Shaping a minibinder against an ABM domain protein

The target was an ABM domain-containing protein from Bacteroidota, possibly just one domain of it: MSFKVPPDKQIAVQKVIDTYFGDLYKNGPGGMRSQCYSDNNDDCSFVHLKSFKKEAVANQHFKSLTFREYIQQLSALCNCYPRFSRLQQEQTFESIY

The starting binder had 87 residues: GPIPRAFIELSGRAPDGRELVFYAFVYDQPDGSLHIQFLAADEDAEPGSFEAESRAEGEAAIRRHLASFPAYRDLTDFTFDWEPLPR

Predicted complex (target, then binder):
Amino acid sequence: MSFKVPPDKQIAVQKVIDTYFGDLYKNGPGGMRSQCYSDNNDDCSFVHLKSFKKEAVANQHFKSLTFREYIQQLSALCNCYPRFSRLQQEQTFESIY
Amino acid sequence: GPIPRAFIELSGRAPDGRELVFYAFVYDQPDGSLHIQFLAADEDAEPGSFEAESRAEGEAAIRRHLASFPAYRDLTDFTFDWEPLPR
């Protein structure tokens, strides 16, 4: 999921993201990973990556109040509709130094 | 910006008799039409966005989207539950 906010909403969107991750830490389902990034060259542009071990975990999260409140609060601050995309991992590498 | 006003829980029946469940957000647009964001929970479908003039047209658009994927092309007995979201 990607989204963009006006510059005067940047602090407000950080609070929304923090609330969502706080809820995930308390009540997030097992088998879920969530990572939110901002663009270093445009701190008003965000990418939120989610992955789920099973379809059932994804469905449990999508129906949850935590997720619905997050999308409502984000959308209120965004310029446009948040964009949802499915991503496939094409390649991966990790170097431990 | 646009806030989702409803949440859809929909189900369809696979040829083997299993009930499959899917979700979408619904946004009201200024012209009175609907913007629908279909969520994908598995690898057999993609997320999708649809414009619709009515609930019935929105439901038809979701069915067409699902039918475009081989895994879901033969779903029958669709049900749609539209839950309003708080403001």
């Amino acid at each position: 999921m990607s989204f963009k906010v006006p510059p005067d909403k940047q602090i407000a969107v950080q609070k929304v993201i923090d609330t969502y991750f706080g809820d995930l830490y308390k009540n997030g389902p097992g088998g879920m990973r969530s990572q939110c990034y901002s663009d270093n060259n445009d701190d008003c542009s965000f990418v939120h990556l989610k992955s789920f071990k099973k379809e059932a975990v994804a469905n449990q999260h999508f129906k949850s109040l935590t997720f619905r409140e997050y999308i409502q609060q984000l959308s209120a601050l965004c310029n446009c509709y948040p964009r949802f995309s499915r991503l496939q991992q094409e390649q991966t590498f990790e170097s431990i130094y | 910006g646009p806030i989702p006003r409803a949440f859809i829980e929909l189900s369809g029946r696979a040829p083997d008799g299993r009930e499959l469940v899917f979700y979408a957000f619904v946004y009201d647009q200024p012209d009175g039409s609907l913007h629908i964001q279909f969520l994908a929970a598995d690898e057999d479908a993609e997320p999708g966005s649809f414009e619709a003039e009515s609930r019935a047209e929105g439901e038809a658009a979701i069915r067409r989207h699902l039918a475009s994927f081989p895994a879901y092309r033969d779903l029958t007995d669709f049900t749609f539950d539209w839950e309003p979201l708080p403001r």

Let's get to know the site. The target offered a helical stretch carrying E55, F62, K63, F67, R68, I71 and Q72, followed by a loop with Y81, F84 and R86. The binder laid its strands across this surface, with its N-terminus near target A76 and a loop beside target R86. All the structures and outcomes here came from a model's predictions, and none was tested experimentally. Each round changed the best design so far, which I'll call the reference, and was compared with it.

Round one made A40→S and D42→S, and the design ranked higher. Binder D42 had sat close to the target's E55, negative against negative. Serine removed that charge while keeping a backbone hydrogen bond to target R86. Position 40, previously at the fringe, made its own backbone bond to R86, and binder L39 and A41 picked up target F67 and A58, respectively. Relief from repulsion is a plausible reason, although the changes weren't tested separately. Both were carried into the new reference.

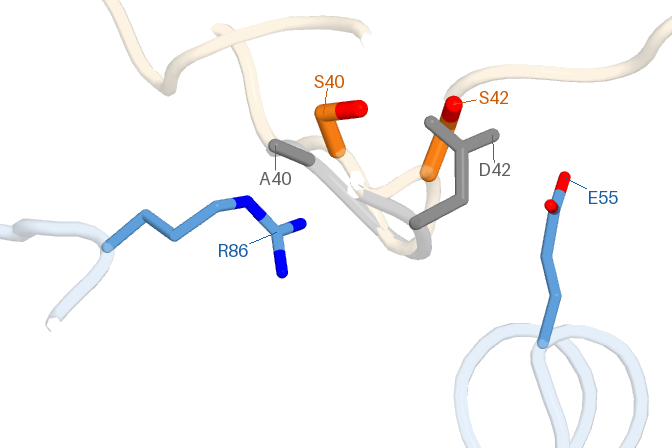
D42→S and A40→S near target E55 and R86, with old side chains in gray, new ones in orange and target residues in blue. Here and below, any dashes link polar atoms that lie close in one sampled model; only those that persist from model to model count as bonds in the text.

With F25→M and E43→R in round two, the modelled interaction got much weaker. On the binder's second strand, F25 had rested against target F67, R68 and I71; methionine reached only I71. In the loop, R43 gained a backbone bond to target R86 while S40 lost its own. Giving up the broad ring may have hurt, as may placing one arginine near another.

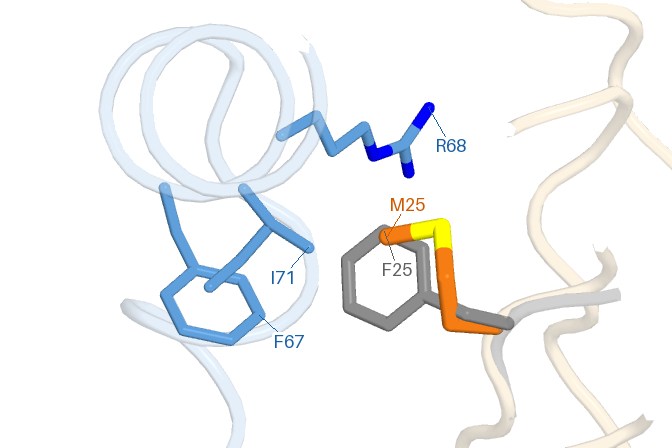
F25→M with target F67, R68 and I71.

Round three combined I3→K with A41→R, and the design was far less likely to bind, by the model. Binder I3 had touched target A76, and A41 had nestled against target E55, A58 and F62. Both became long, charged residues, and the model could no longer place the binder with confidence, so there were no reliable new contacts to read.

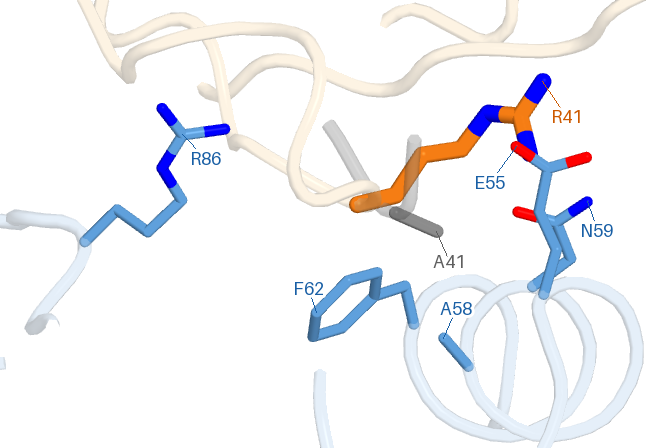
A41→R with target E55, A58, N59, F62 and R86.

G1→A and S42→A, in round four, were predicted to impair binding. The binder's first residue traded a backbone hydrogen bond with target A76 for simple packing, and binder Y27 lost its bond to target S75. A42 still bonded to target R86 through its backbone. The lost bonds could account for the drop, but we can't assign it to either change.

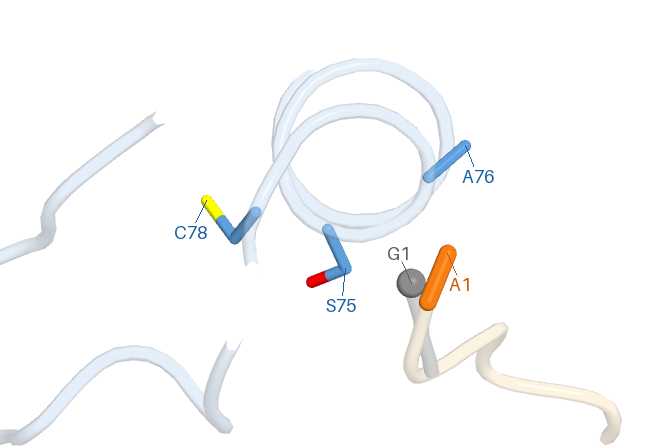
G1→A beside target S75, A76 and C78.

Round five brought L85→E and P86→T, and the ranking stayed about level. On the binder's fifth strand, position 85 swapped packing against target Q72 for a salt bridge with target R68, while T86 kept proline's backbone bond to Q72. A salt bridge may add little where water competes for the charges. The reference stayed as it was.

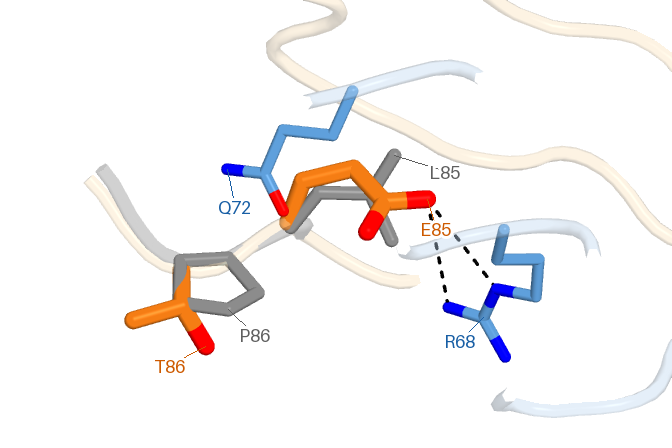
L85→E and P86→T with target R68 and Q72.

After F7→I and S40→Q in round six, the design was expected to be a much weaker binder. F7, on the binder's first strand, had lain against target K63 and R68, whose long side chains suit an aromatic face, and S40 had bonded to target R86. The model found no convincing arrangement for this variant, leaving open whether the missing ring or the larger loop residue mattered more.

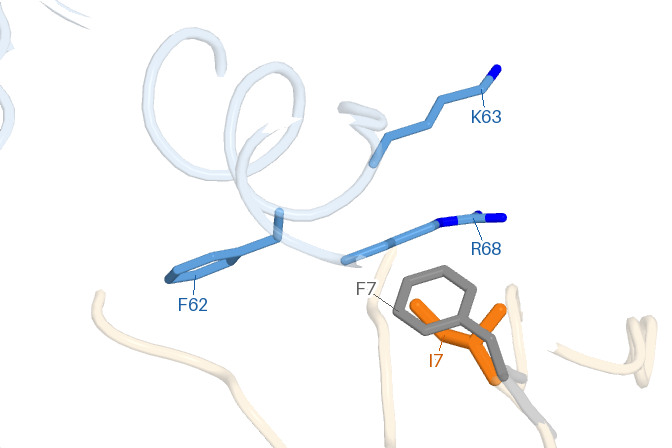
F7→I near target F62, K63 and R68.

Round seven made a single change, A41→V, and it ranked lower. Valine kept alanine's contacts with target E55, A58 and F62 and added N59. But look at its neighbours: binder L39 lost target F67, and S40 lost its bond to target R86. The branched side chain probably needed more room than this spot offered.

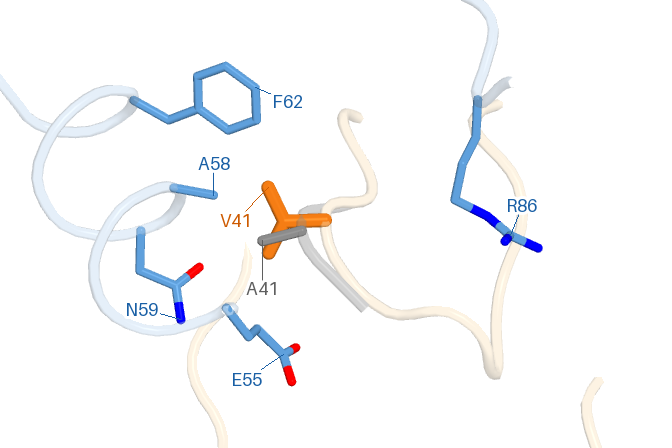
A41→V with target E55, A58, N59, F62 and R86.

In round eight, P47→A weakened the modelled interaction. Alanine touched target F84 and S85, just as proline had. The losses came further back along the binder, where L39, S40 and A41 let go of target F67, R86 and A58, respectively. That suggests proline's rigid ring helped hold the loop in shape.

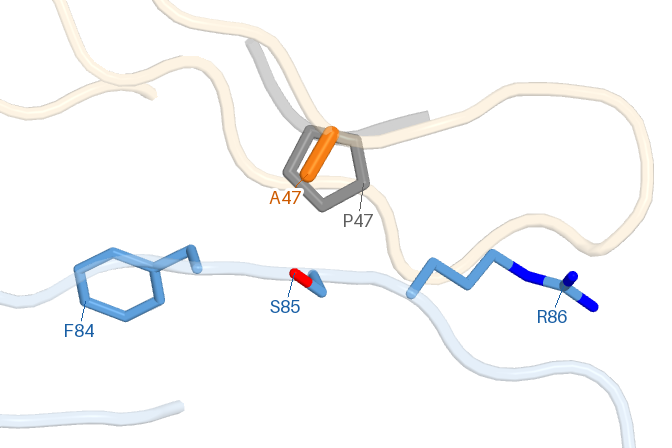
P47→A beside target F84, S85 and R86.

Round nine tried A45→P in the same loop, which made binding less likely, by the model. Alanine's backbone had bonded to target R86, whereas proline made no lasting contact. Binder E43 gained a backbone bond to R86, but S40 lost its own and L39 came off target F62. Proline restricts the backbone and has no amide hydrogen to donate, and either property could have unsettled the loop.

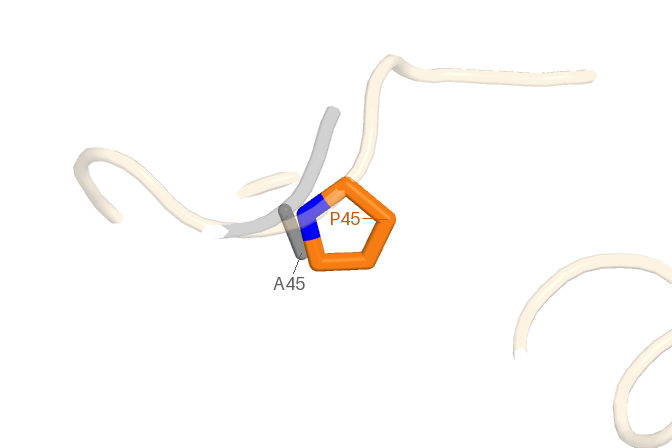
A45→P, with no target residue close enough to be drawn.

L39→K, in round ten, was predicted to impair binding severely. From the binder's third strand, leucine had reached into a cluster of target phenylalanines: F62, F67 and F84. With lysine, no placement of the binder was trustworthy. Burying a charge among those rings would mean stripping away its water with little in return, which is the likely explanation.

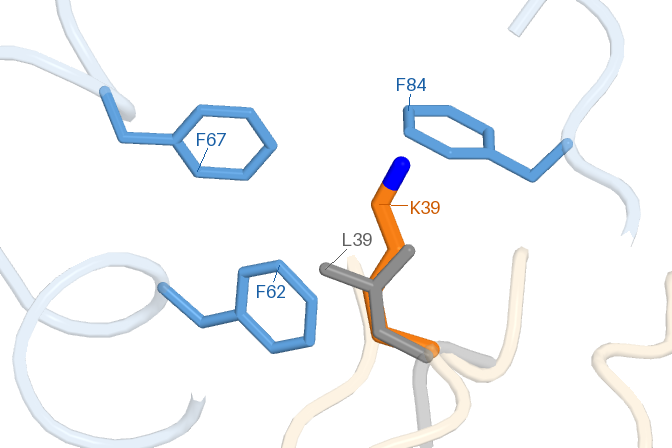
L39→K laid onto the earlier design's pose, with target F62, F67 and F84.

Round eleven paired F25→Y with Y27→M on the second strand, and the design ranked far lower. Y25 kept phenylalanine's contacts and added a hydrogen bond to the backbone of target F62. M27 still touched target Y81 but lost tyrosine's bond to target S75. Elsewhere, binder Q37 lost its bond to target P82, Y23 left target F62, and the N-terminal contacts shifted. Either the added hydroxyl or the missing tyrosine could have disturbed the fit.

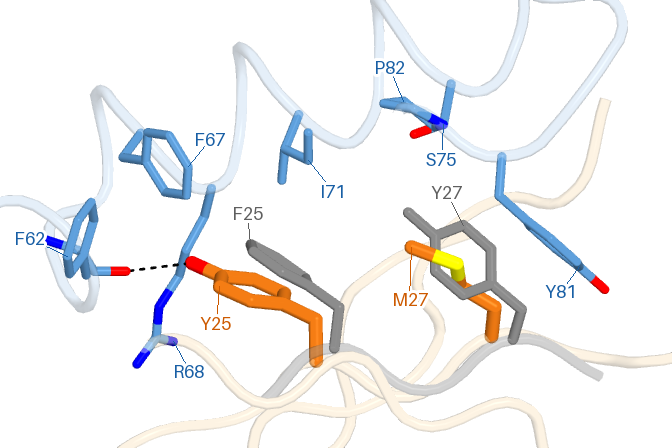
F25→Y and Y27→M with target F62, F67, R68, I71, S75, Y81 and P82.

For round twelve, the changes were F25→L and E46→L, and a weaker binder was expected. L25 held on to target I71 and gained F84, but gave up F67 and R68. L46 lay against target R86, as glutamate had, though without the complementary charge. Phenylalanine may fit position 25 particularly well, but every replacement there came with a second change.

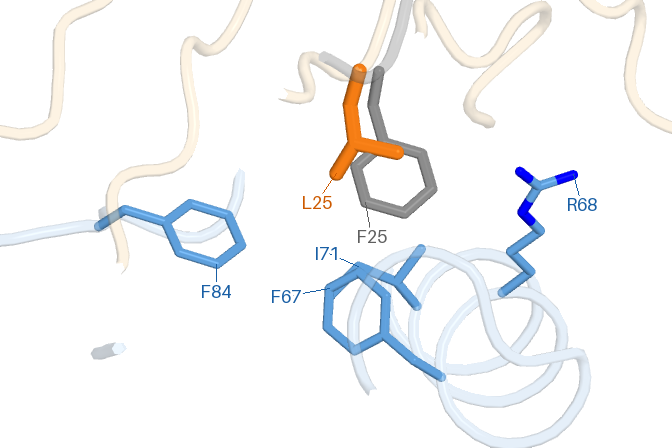
F25→L with target F67, R68, I71 and F84.

Round thirteen took A41→R alone, and it ranked far lower. Where alanine had fitted against target E55, A58 and F62, arginine again left the model unsure where the binder belonged. So this change was sufficient for a drop like that in round three. Together with valine, it points to a shortage of space that even the nearby negative E55 could not offset.

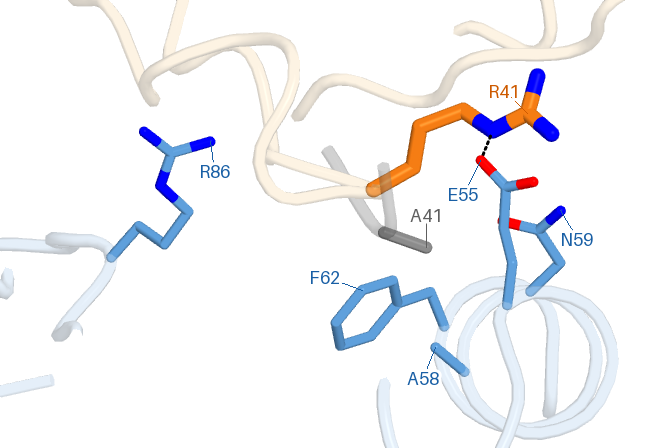
A41→R on its own, near target E55, A58, N59, F62 and R86.

L85→E by itself, in round fourteen, left predicted binding essentially unchanged. Glutamate only grazed target Q72, where leucine had packed, and the salt bridge from round five didn't appear. Binder L39 also lost target F67. With or without the bridge, the result was similar, so position 85 seemed to contribute little. The change was not kept.

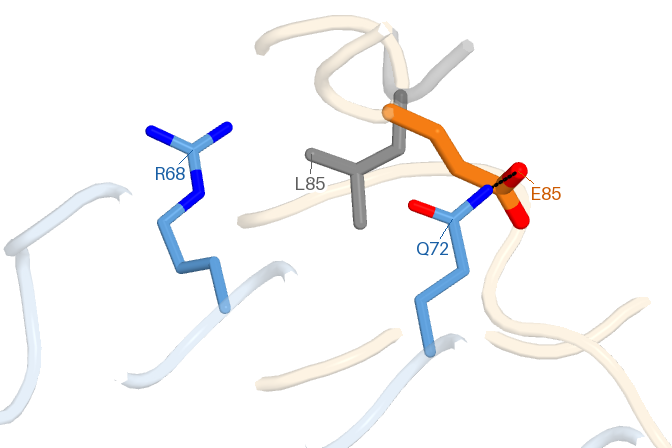
L85→E near target R68 and Q72.

Round fifteen made F7→Y, which was predicted to improve binding. The ring stayed against target R68 and exchanged its contact with K63 for one with F62, while the new hydroxyl could hydrogen-bond to F62's backbone. Binder V21 also gained target N59. Tyrosine apparently added a polar anchor while preserving aromatic packing, and this design became the reference.

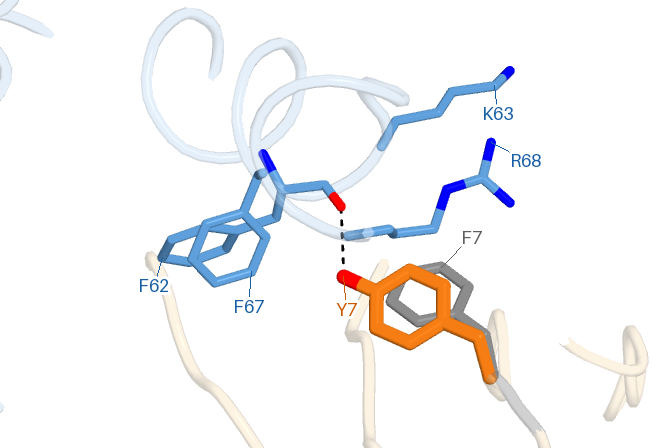
F7→Y with target F62, K63, F67 and R68.

With Q37→A and L39→F in round sixteen, the modelled interaction got stronger. F39 met target F62, F67 and F84, as leucine had, but now ring against ring. Nearby on the third strand, A37 gave up glutamine's bond to the backbone of target P82 and stayed against F84. Binder F25 gained F84 too, and Y23 bonded to target N59, although Y7, A41 and L85 lost some packing. The smaller residue may have made room for the larger, but neither was tested alone. Both joined the reference.

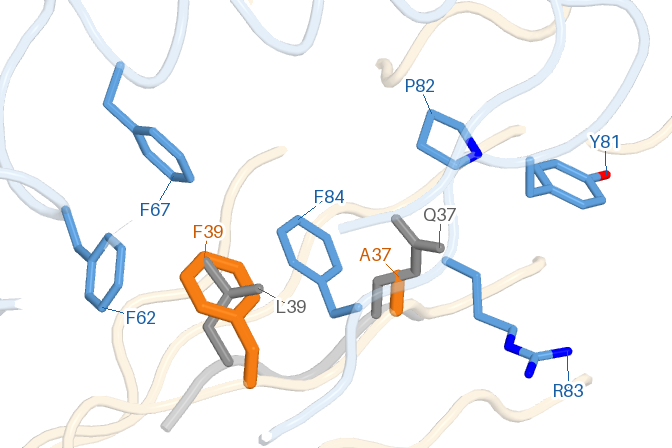
L39→F and Q37→A with target F62, F67, Y81, P82 and F84.

Round seventeen changed P86→L, near the binder's C-terminus, and the design ranked lower. Leucine kept the backbone bond to target Q72, and binder P47 even gained target R86. The contacts don't explain this outcome.

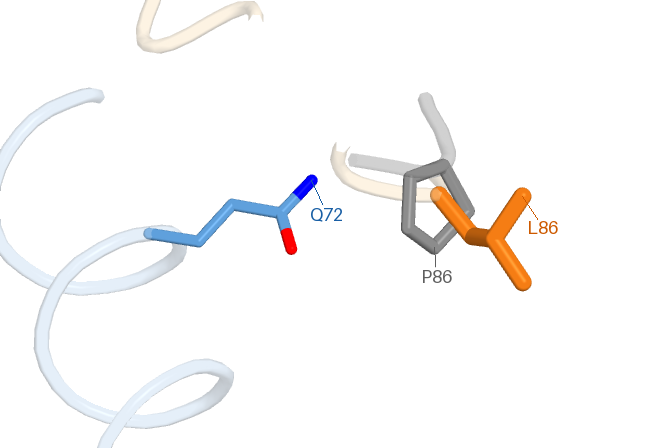
P86→L beside target Q72.

The best design was therefore the one from round sixteen, carrying F7→Y, Q37→A, L39→F, A40→S and D42→S. It ranked far higher than the start, and the model was confident of its interface.

Here is its sequence: GPIPRAYIELSGRAPDGRELVFYAFVYDQPDGSLHIAFFSASEDAEPGSFEAESRAEGEAAIRRHLASFPAYRDLTDFTFDWEPLPR

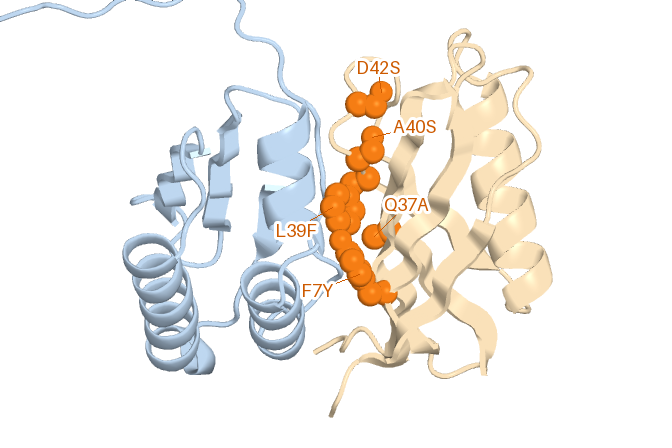
The final complex, with the target in pale blue, the binder in pale orange and side chains that differ from the start as orange spheres.

So what does this target want? The predictions favor a hydrophobic centre against its F62, F67, I71 and F84, supplied by binder F25 and by F39 paired with a small A37. They favor tyrosine at binder position 7, reaching the backbone of target F62, and the best design also kept binder Y23 and Y27 bonded to target N59 and S75. Beside target E55 and R86, they favor a loop with small, neutral residues at 40 to 42, alanine at 45 and proline at 47, holding R86 largely through its backbone. At the ends, binder G1 and P86 were worth keeping, while position 85 accepted leucine or glutamate. They argue against a positive charge at 39, anything bulkier than alanine at 41, proline at 45 and, more tentatively, an acid at 42 facing the target's E55.